Student: The target is the NLP/P60 protein from Sphingobacteriales, possibly a single domain of it: MSLKNRVNLFFTALLFLSSCSSHKHLSRENSNVKKKYATMMDVSTKRLHNNKLYNFINEWEGVKYRNGGLNKTGIDCSGFVYLLYKEVYNKEIPRNTSQQINIIKRKFEGSLKEGDLVFFDYDNKKFSHVGVFLQNGYYVHASTRRGVMVQKLKDPYTYKYFSRGGSIR

The starting design is a 72-residue minibinder: MSPLERLRQRLRDRIGRRWYREALEELAAKEAALRAARADGEASADEVLSAEIDAHVARLRVDFIGRYYGLQ

Predicted starting complex, target first:
Amino acid sequence: MSLKNRVNLFFTALLFLSSCSSHKHLSRENSNVKKKYATMMDVSTKRLHNNKLYNFINEWEGVKYRNGGLNKTGIDCSGFVYLLYKEVYNKEIPRNTSQQINIIKRKFEGSLKEGDLVFFDYDNKKFSHVGVFLQNGYYVHASTRRGVMVQKLKDPYTYKYFSRGGSIR
Amino acid sequence: MSPLERLRQRLRDRIGRRWYREALEELAAKEAALRAARADGEASADEVLSAEIDAHVARLRVDFIGRYYGLQ
């Protein structure tokens, strides 16, 4: 085996070691993100199975609200739901809230599951705001006042406006 | 307790009583709609289920607001 082949094999082994270290680092980051949201939602970390979902939420958390927005400089409620479904669930859904309400099958609140949509009636307008249900009565949304955040559905300031929840058909 | 704290408490209490009254009115309306849907021989199962979900949500809201503001 030539000296050139030994050096190439050595560099190849170093690349595998770097890849293995990167894989371990990525696994630790996924675990840390799940711990963050499990604590926030008051659930066991074991119940958070969808790494893609919680990584997406973590990436977008704190992005400011902007009507019609669809990027990191600003995003609106239906835009956040649209991007979440596209990136996490590989599903194209309508861009606007008024069409998103039309593609759900209604559920009792106690039957809501991770990924179901939740709608609110703000400013005397039916189905004017939307979010994505998570677990233990929590949902994620682009709040007009606080940006992208996880929030409890039974919250004294917002629950009066909760209107419908359901699965995307 | 300061005068400002008393004013905040009175405003919170007034808001809570208004929201509770509104929730009760909504519940009564949703329960009436459910009774009408059940009595309607032409109503579909989905229409009845939707009215049942509406009444259930309205009940949950009454219970939440009532407990939060100490009105139940």

Tutor: All structures and binding effects here are computational predictions, with no experimental measurements behind them.

Student: What happens with I53Q+Y68W?

Tutor: Predicted affinity decreases relative to the starting design, our baseline. Both positions lie on the binder's second helix, where I53 rests against the target's R106, K107 and F108, and Y68 against its P156. The candidate cannot be placed reliably, so its new contacts are unknown. Glutamine may be too polar for that patch, or tryptophan too bulky beside the proline, but the pair leaves this unresolved.

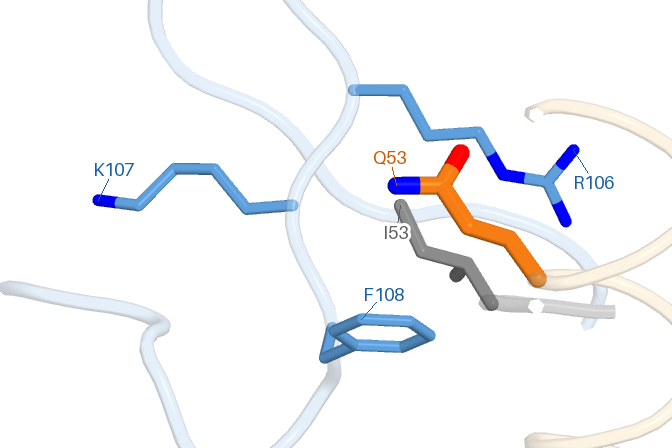
I53Q near the target's R106, K107 and F108, with the old side chain gray, the new one orange and target residues blue. Each close-up shows one of several predicted models, with close polar atoms joined by dashes; a bond that most other predictions lack is treated as absent in the text.

Student: How does E52K+I53L+D54E fare?

Tutor: It scores far below the baseline. The binder's E52 only grazes the target's F108, but its neighbors are more involved: I53 supplies the packing just described, and D54 forms a salt bridge with the target's R106. No dependable binding arrangement emerges. With a charge reversed and two side chains reshaped at once, this candidate alone cannot show which edit matters.

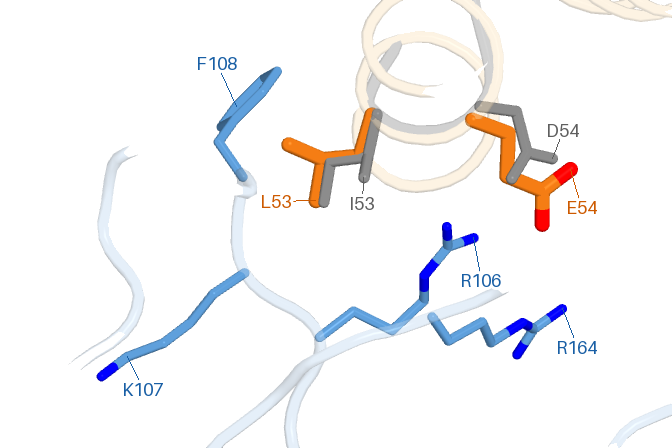
I53L and D54E laid onto the baseline's pose, with target R106, K107, F108 and R164.

Student: And D54E by itself?

Tutor: Predicted affinity decreases sharply, and the docking is again uncertain. Glutamate keeps the negative charge but adds one methylene group, so I infer that the salt bridge to R106 depends on aspartate's exact reach. This edit could account for the previous result too, which leaves E52K and I53L unjudged.

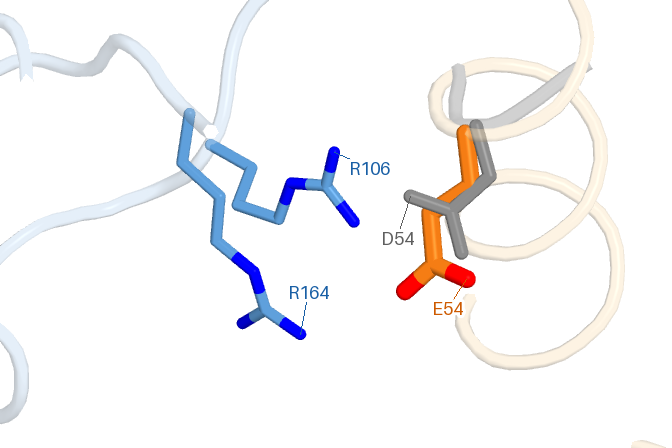
D54E superimposed on the baseline's pose, beside target R106 and R164.

Student: What about E22K+D54N?

Tutor: This candidate lands far below the baseline. E22, on the binder's first helix, pairs with the target's K160, and D54 pairs with R106. Lysine would bring a like charge toward K160, while asparagine keeps roughly aspartate's size without its charge. Losing both salt bridges is a plausible cause, though the model offers no trustworthy complex and the two effects cannot be separated.

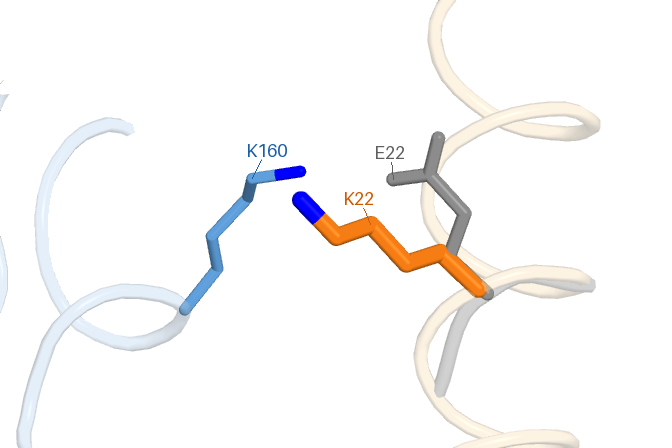
E22K placed on the baseline's pose, next to target K160.

Student: What does D13N do?

Tutor: Predicted affinity is essentially unchanged, so the baseline stays. Position 13 is on the first helix, and neither aspartate nor asparagine makes a lasting contact with the target. Removing a charge this far from the interface seems to matter little.

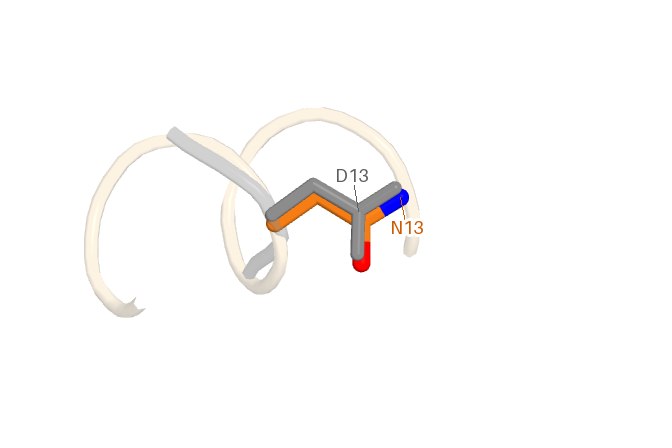
D13N, with no target residue near enough to be drawn.

Student: How about S50Q+I53K?

Tutor: There is a large decrease in predicted affinity. In the baseline, S50 on the second helix hydrogen-bonds to the target's R106, and I53 lies against R106 through F108. The candidate's placement is too uncertain to read. Glutamine may overreach the serine's bond, and lysine would replace a hydrophobic contact with a positive charge beside the target's R106 and K107. Either could contribute.

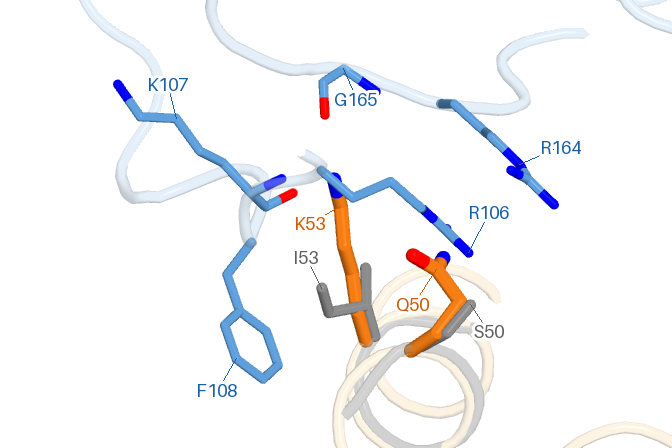
I53K and S50Q overlaid on the baseline's pose, with target R106, K107, F108, R164 and G165.

Student: Where does L49N+D54E+F64D come out?

Tutor: Far below the baseline, with no well-defined complex. The binder's L49 normally leans on the target's F108, while F64, further along the same helix, covers K154, D155, P156 and Y159. Polar replacements would probably forfeit that packing, and D64 could be repelled by D155. However, D54E already causes a large predicted loss alone, so the cost of the other two edits is unknown.

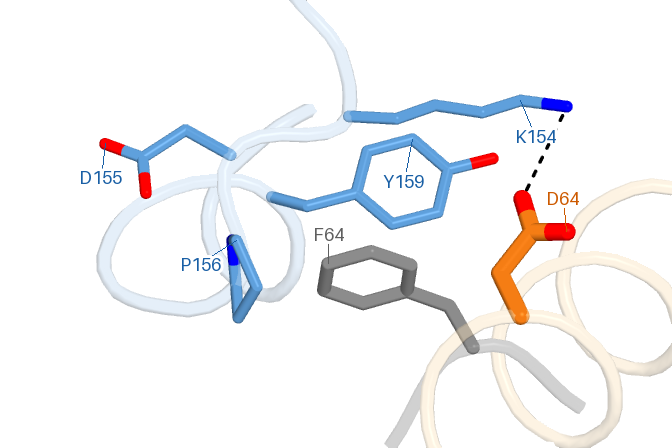
F64D with the target's K154, D155, P156 and Y159.

Student: What is the result of L49H+S50E?

Tutor: Predicted affinity decreases. H49 still touches F108, as leucine does. In place of serine's hydrogen bond, E50 makes a backbone hydrogen bond with R106 and salt bridges with both R106 and R164. Elsewhere, the binder's K30 is no longer close to the target's like-charged K126, but the binder's R61 loses its hydrogen bond to the K160 backbone. These mostly attractive changes do not readily explain the result. Histidine may be a poorer partner for F108, or the long glutamate may nudge the helix.

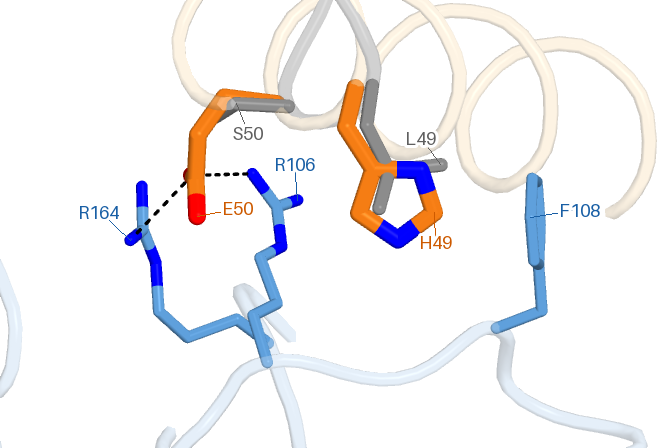
S50E and L49H with target R106, F108 and R164.

Student: And S50D+H56E?

Tutor: It scores above the baseline and replaces it, so both edits carry forward. D50 makes a backbone hydrogen bond and a salt bridge with R106, joining D54 at that arginine. E56 keeps the contact histidine has with F108, and K30 again moves away from K126. Extra negative charge probably suits this basic part of the target. The new salt bridge is a tempting explanation, but E50 also forms one without a gain, and neither of these edits is tested alone.

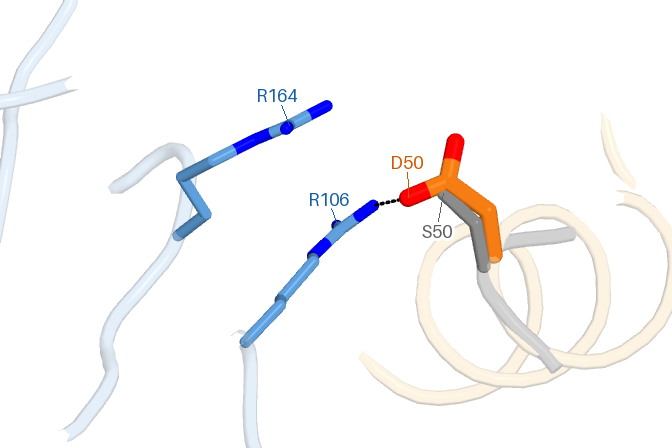
S50D beside the target's R106 and R164.

Student: What comes of R61K?

Tutor: Predicted affinity increases, making this the new baseline. In the preceding design, R61 on the second helix hydrogen-bonds to the backbone of the target's K160 and F162 and lies against K160. Lysine keeps both bonds and extends the packing to Y159 and F162. Since the charge is the same, the likely advantage is a slimmer side chain that settles more closely into this spot.

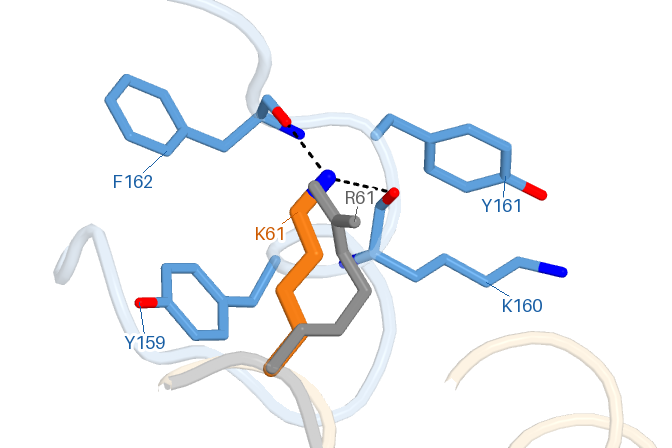
R61K among the target's Y159, K160, Y161 and F162.

Student: How does I65L compare?

Tutor: It scores about level with the baseline and is not kept. The binder's I65 just brushes the target's K160, and leucine makes an equally faint contact with P156 instead. At the edge of the interface, these two hydrophobic side chains appear interchangeable.

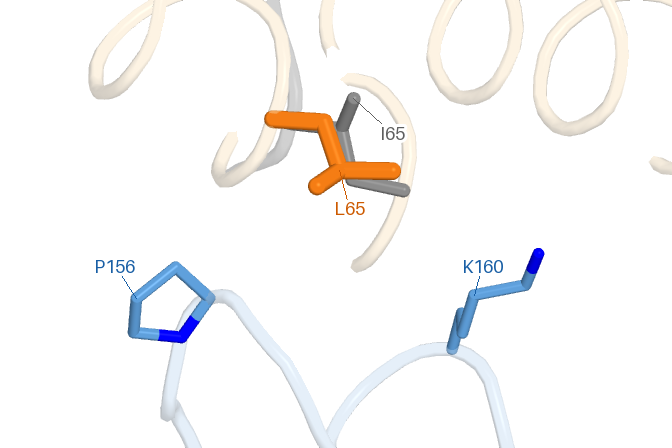
I65L near target P156 and K160.

Student: What about D50K?

Tutor: Predicted affinity decreases steeply. In the current baseline, D50 has its backbone hydrogen bond with R106 and forms salt bridges with both R106 and R164. With lysine there, the model finds no convincing way to dock the binder. Attraction to the two target arginines presumably turns into repulsion, and this single edit ties the loss directly to position 50.

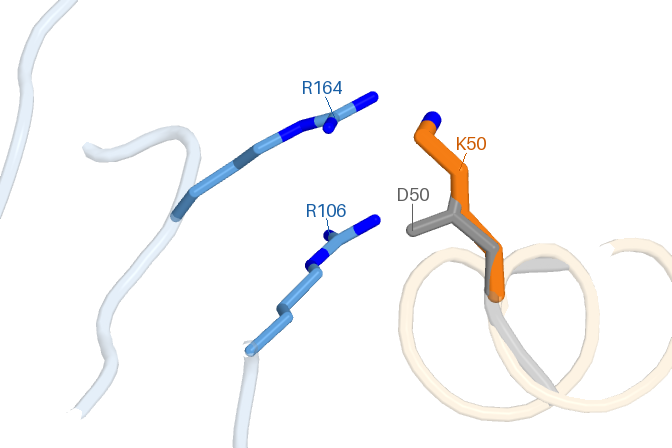
D50K set onto the baseline's pose, with target R106 and R164.

Student: What happens with W19L+V57Q+K61L?

Tutor: The candidate scores above the baseline, and all three edits carry forward. On the first helix, W19 touches the target's Y157 and K160, whereas L19 touches only K160. On the second, Q57 keeps valine's contact with F162 and adds a hydrogen bond to the backbone of S163. L61 still packs against Y159 and K160, but gives up lysine's contact with F162 and its backbone hydrogen bonds. The salt bridges from the binder's E22 to K160 and from D50 to R164 also disappear.

Student: How can predicted affinity increase with so many contacts gone?

Tutor: The contacts explain it only partly. The new bond from Q57 may compensate, and leucine at 61 removes a positive charge beside K160 while offering a nonpolar surface to Y159. No single edit can take the credit, but the lost contacts seem dispensable in this combination.

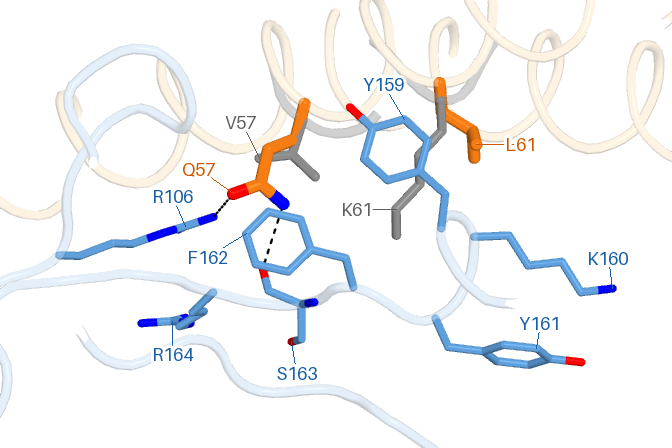
K61L and V57Q with target R106 and the stretch from Y159 to R164.

Student: And L61D?

Tutor: Predicted affinity decreases, so leucine stays. L61 lies against both Y159 and K160, while aspartate reaches only Y159 and forms no salt bridge with the target's lysine. Arginine, lysine and leucine all have more hydrocarbon to lay against K160, which suggests that packing matters more here than an opposite charge.

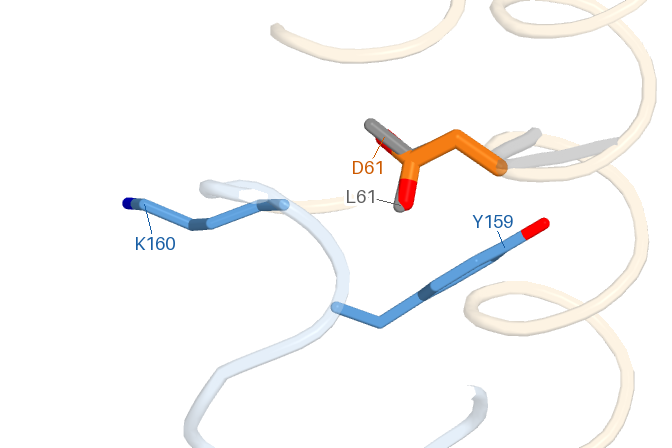
L61D next to target Y159 and K160.

Student: How does L19Q+D50R+Q57S do?

Tutor: It falls far below the baseline, and its position on the target is unresolved. Glutamine makes the L19 contact with K160 more polar, and serine is probably too short to reproduce Q57's bond to S163. Arginine replaces the acid that pairs with R106. That charge reversal resembles D50K and is a reasonable suspect, though it is not isolated here.

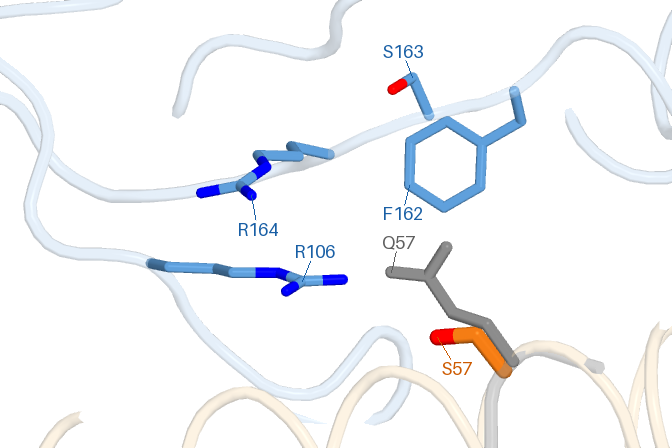
Q57S laid onto the baseline's pose, with target R106, F162, S163 and R164.

Student: What about L19F+I53L+Q57M?

Tutor: Predicted affinity decreases greatly, leaving no reliable complex to inspect. Phenylalanine adds bulk where L19 meets K160, leucine moves the branch point of I53 against R106 through F108, and methionine lacks the amide with which Q57 can bond to S163. Earlier baselines accommodate a large tryptophan at 19 and a nonpolar valine at 57, so I suspect the shape change at 53, without proof.

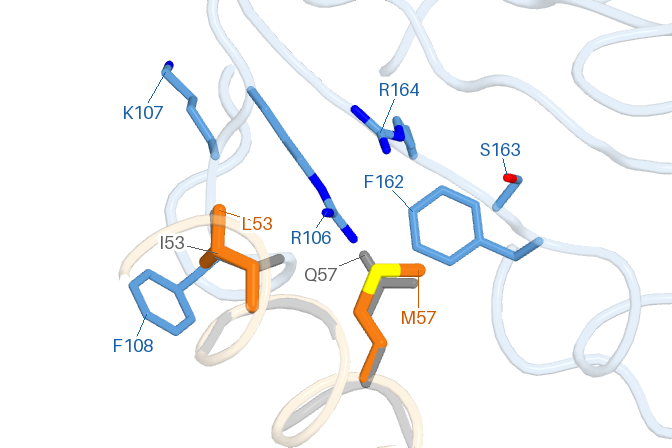
Q57M and I53L superimposed on the baseline's pose, with target R106, K107, F108, F162, S163 and R164.

Student: Which design is best overall?

Tutor: The baseline carrying W19L+S50D+H56E+V57Q+R61L relative to the start. Its predicted affinity is far above the starting design's, and its interface is modelled with confidence. Its sequence is: MSPLERLRQRLRDRIGRRLYREALEELAAKEAALRAARADGEASADEVLDAEIDAEQARLLVDFIGRYYGLQ

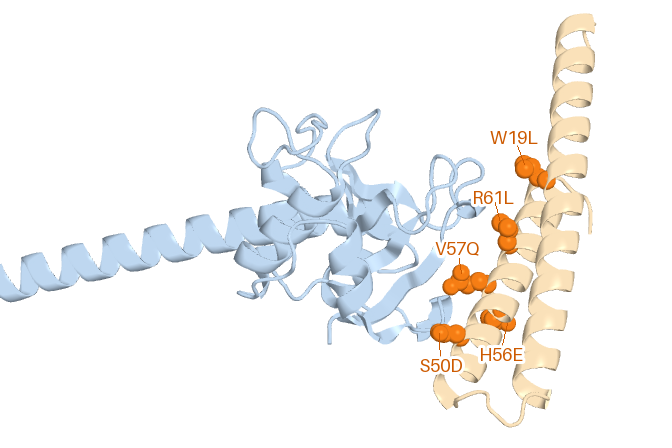
The whole final complex, with the target pale blue, the binder pale orange and side chains that differ from the start shown as orange spheres.

Student: So what does this target want from a binder?

Tutor: The predictions favor an interface carried mainly by the second helix, with short acids at 50 and 54 facing the target's R106. Around the target's F108, the best design places L49, I53 and E56, with L60 against E109. Every candidate that replaces I53 scores lower, although always alongside other edits.

Further along, the predictions favor glutamine at 57, within reach of the S163 backbone, and leucine at 61 against the target's Y159 and K160, as part of a combination with L19 from the first helix. The binder's aromatic F64 and Y68 cover the patch around P156 and are sensible to keep, though neither is tested alone. The edits tried at 13 and 65 make little difference.

The clearest things to avoid, on these predictions, are a positive charge at 50, lengthening D54 to glutamate, and a short acid at 61. Complementary charge seems to help only when the side chain also has the length and shape to fit.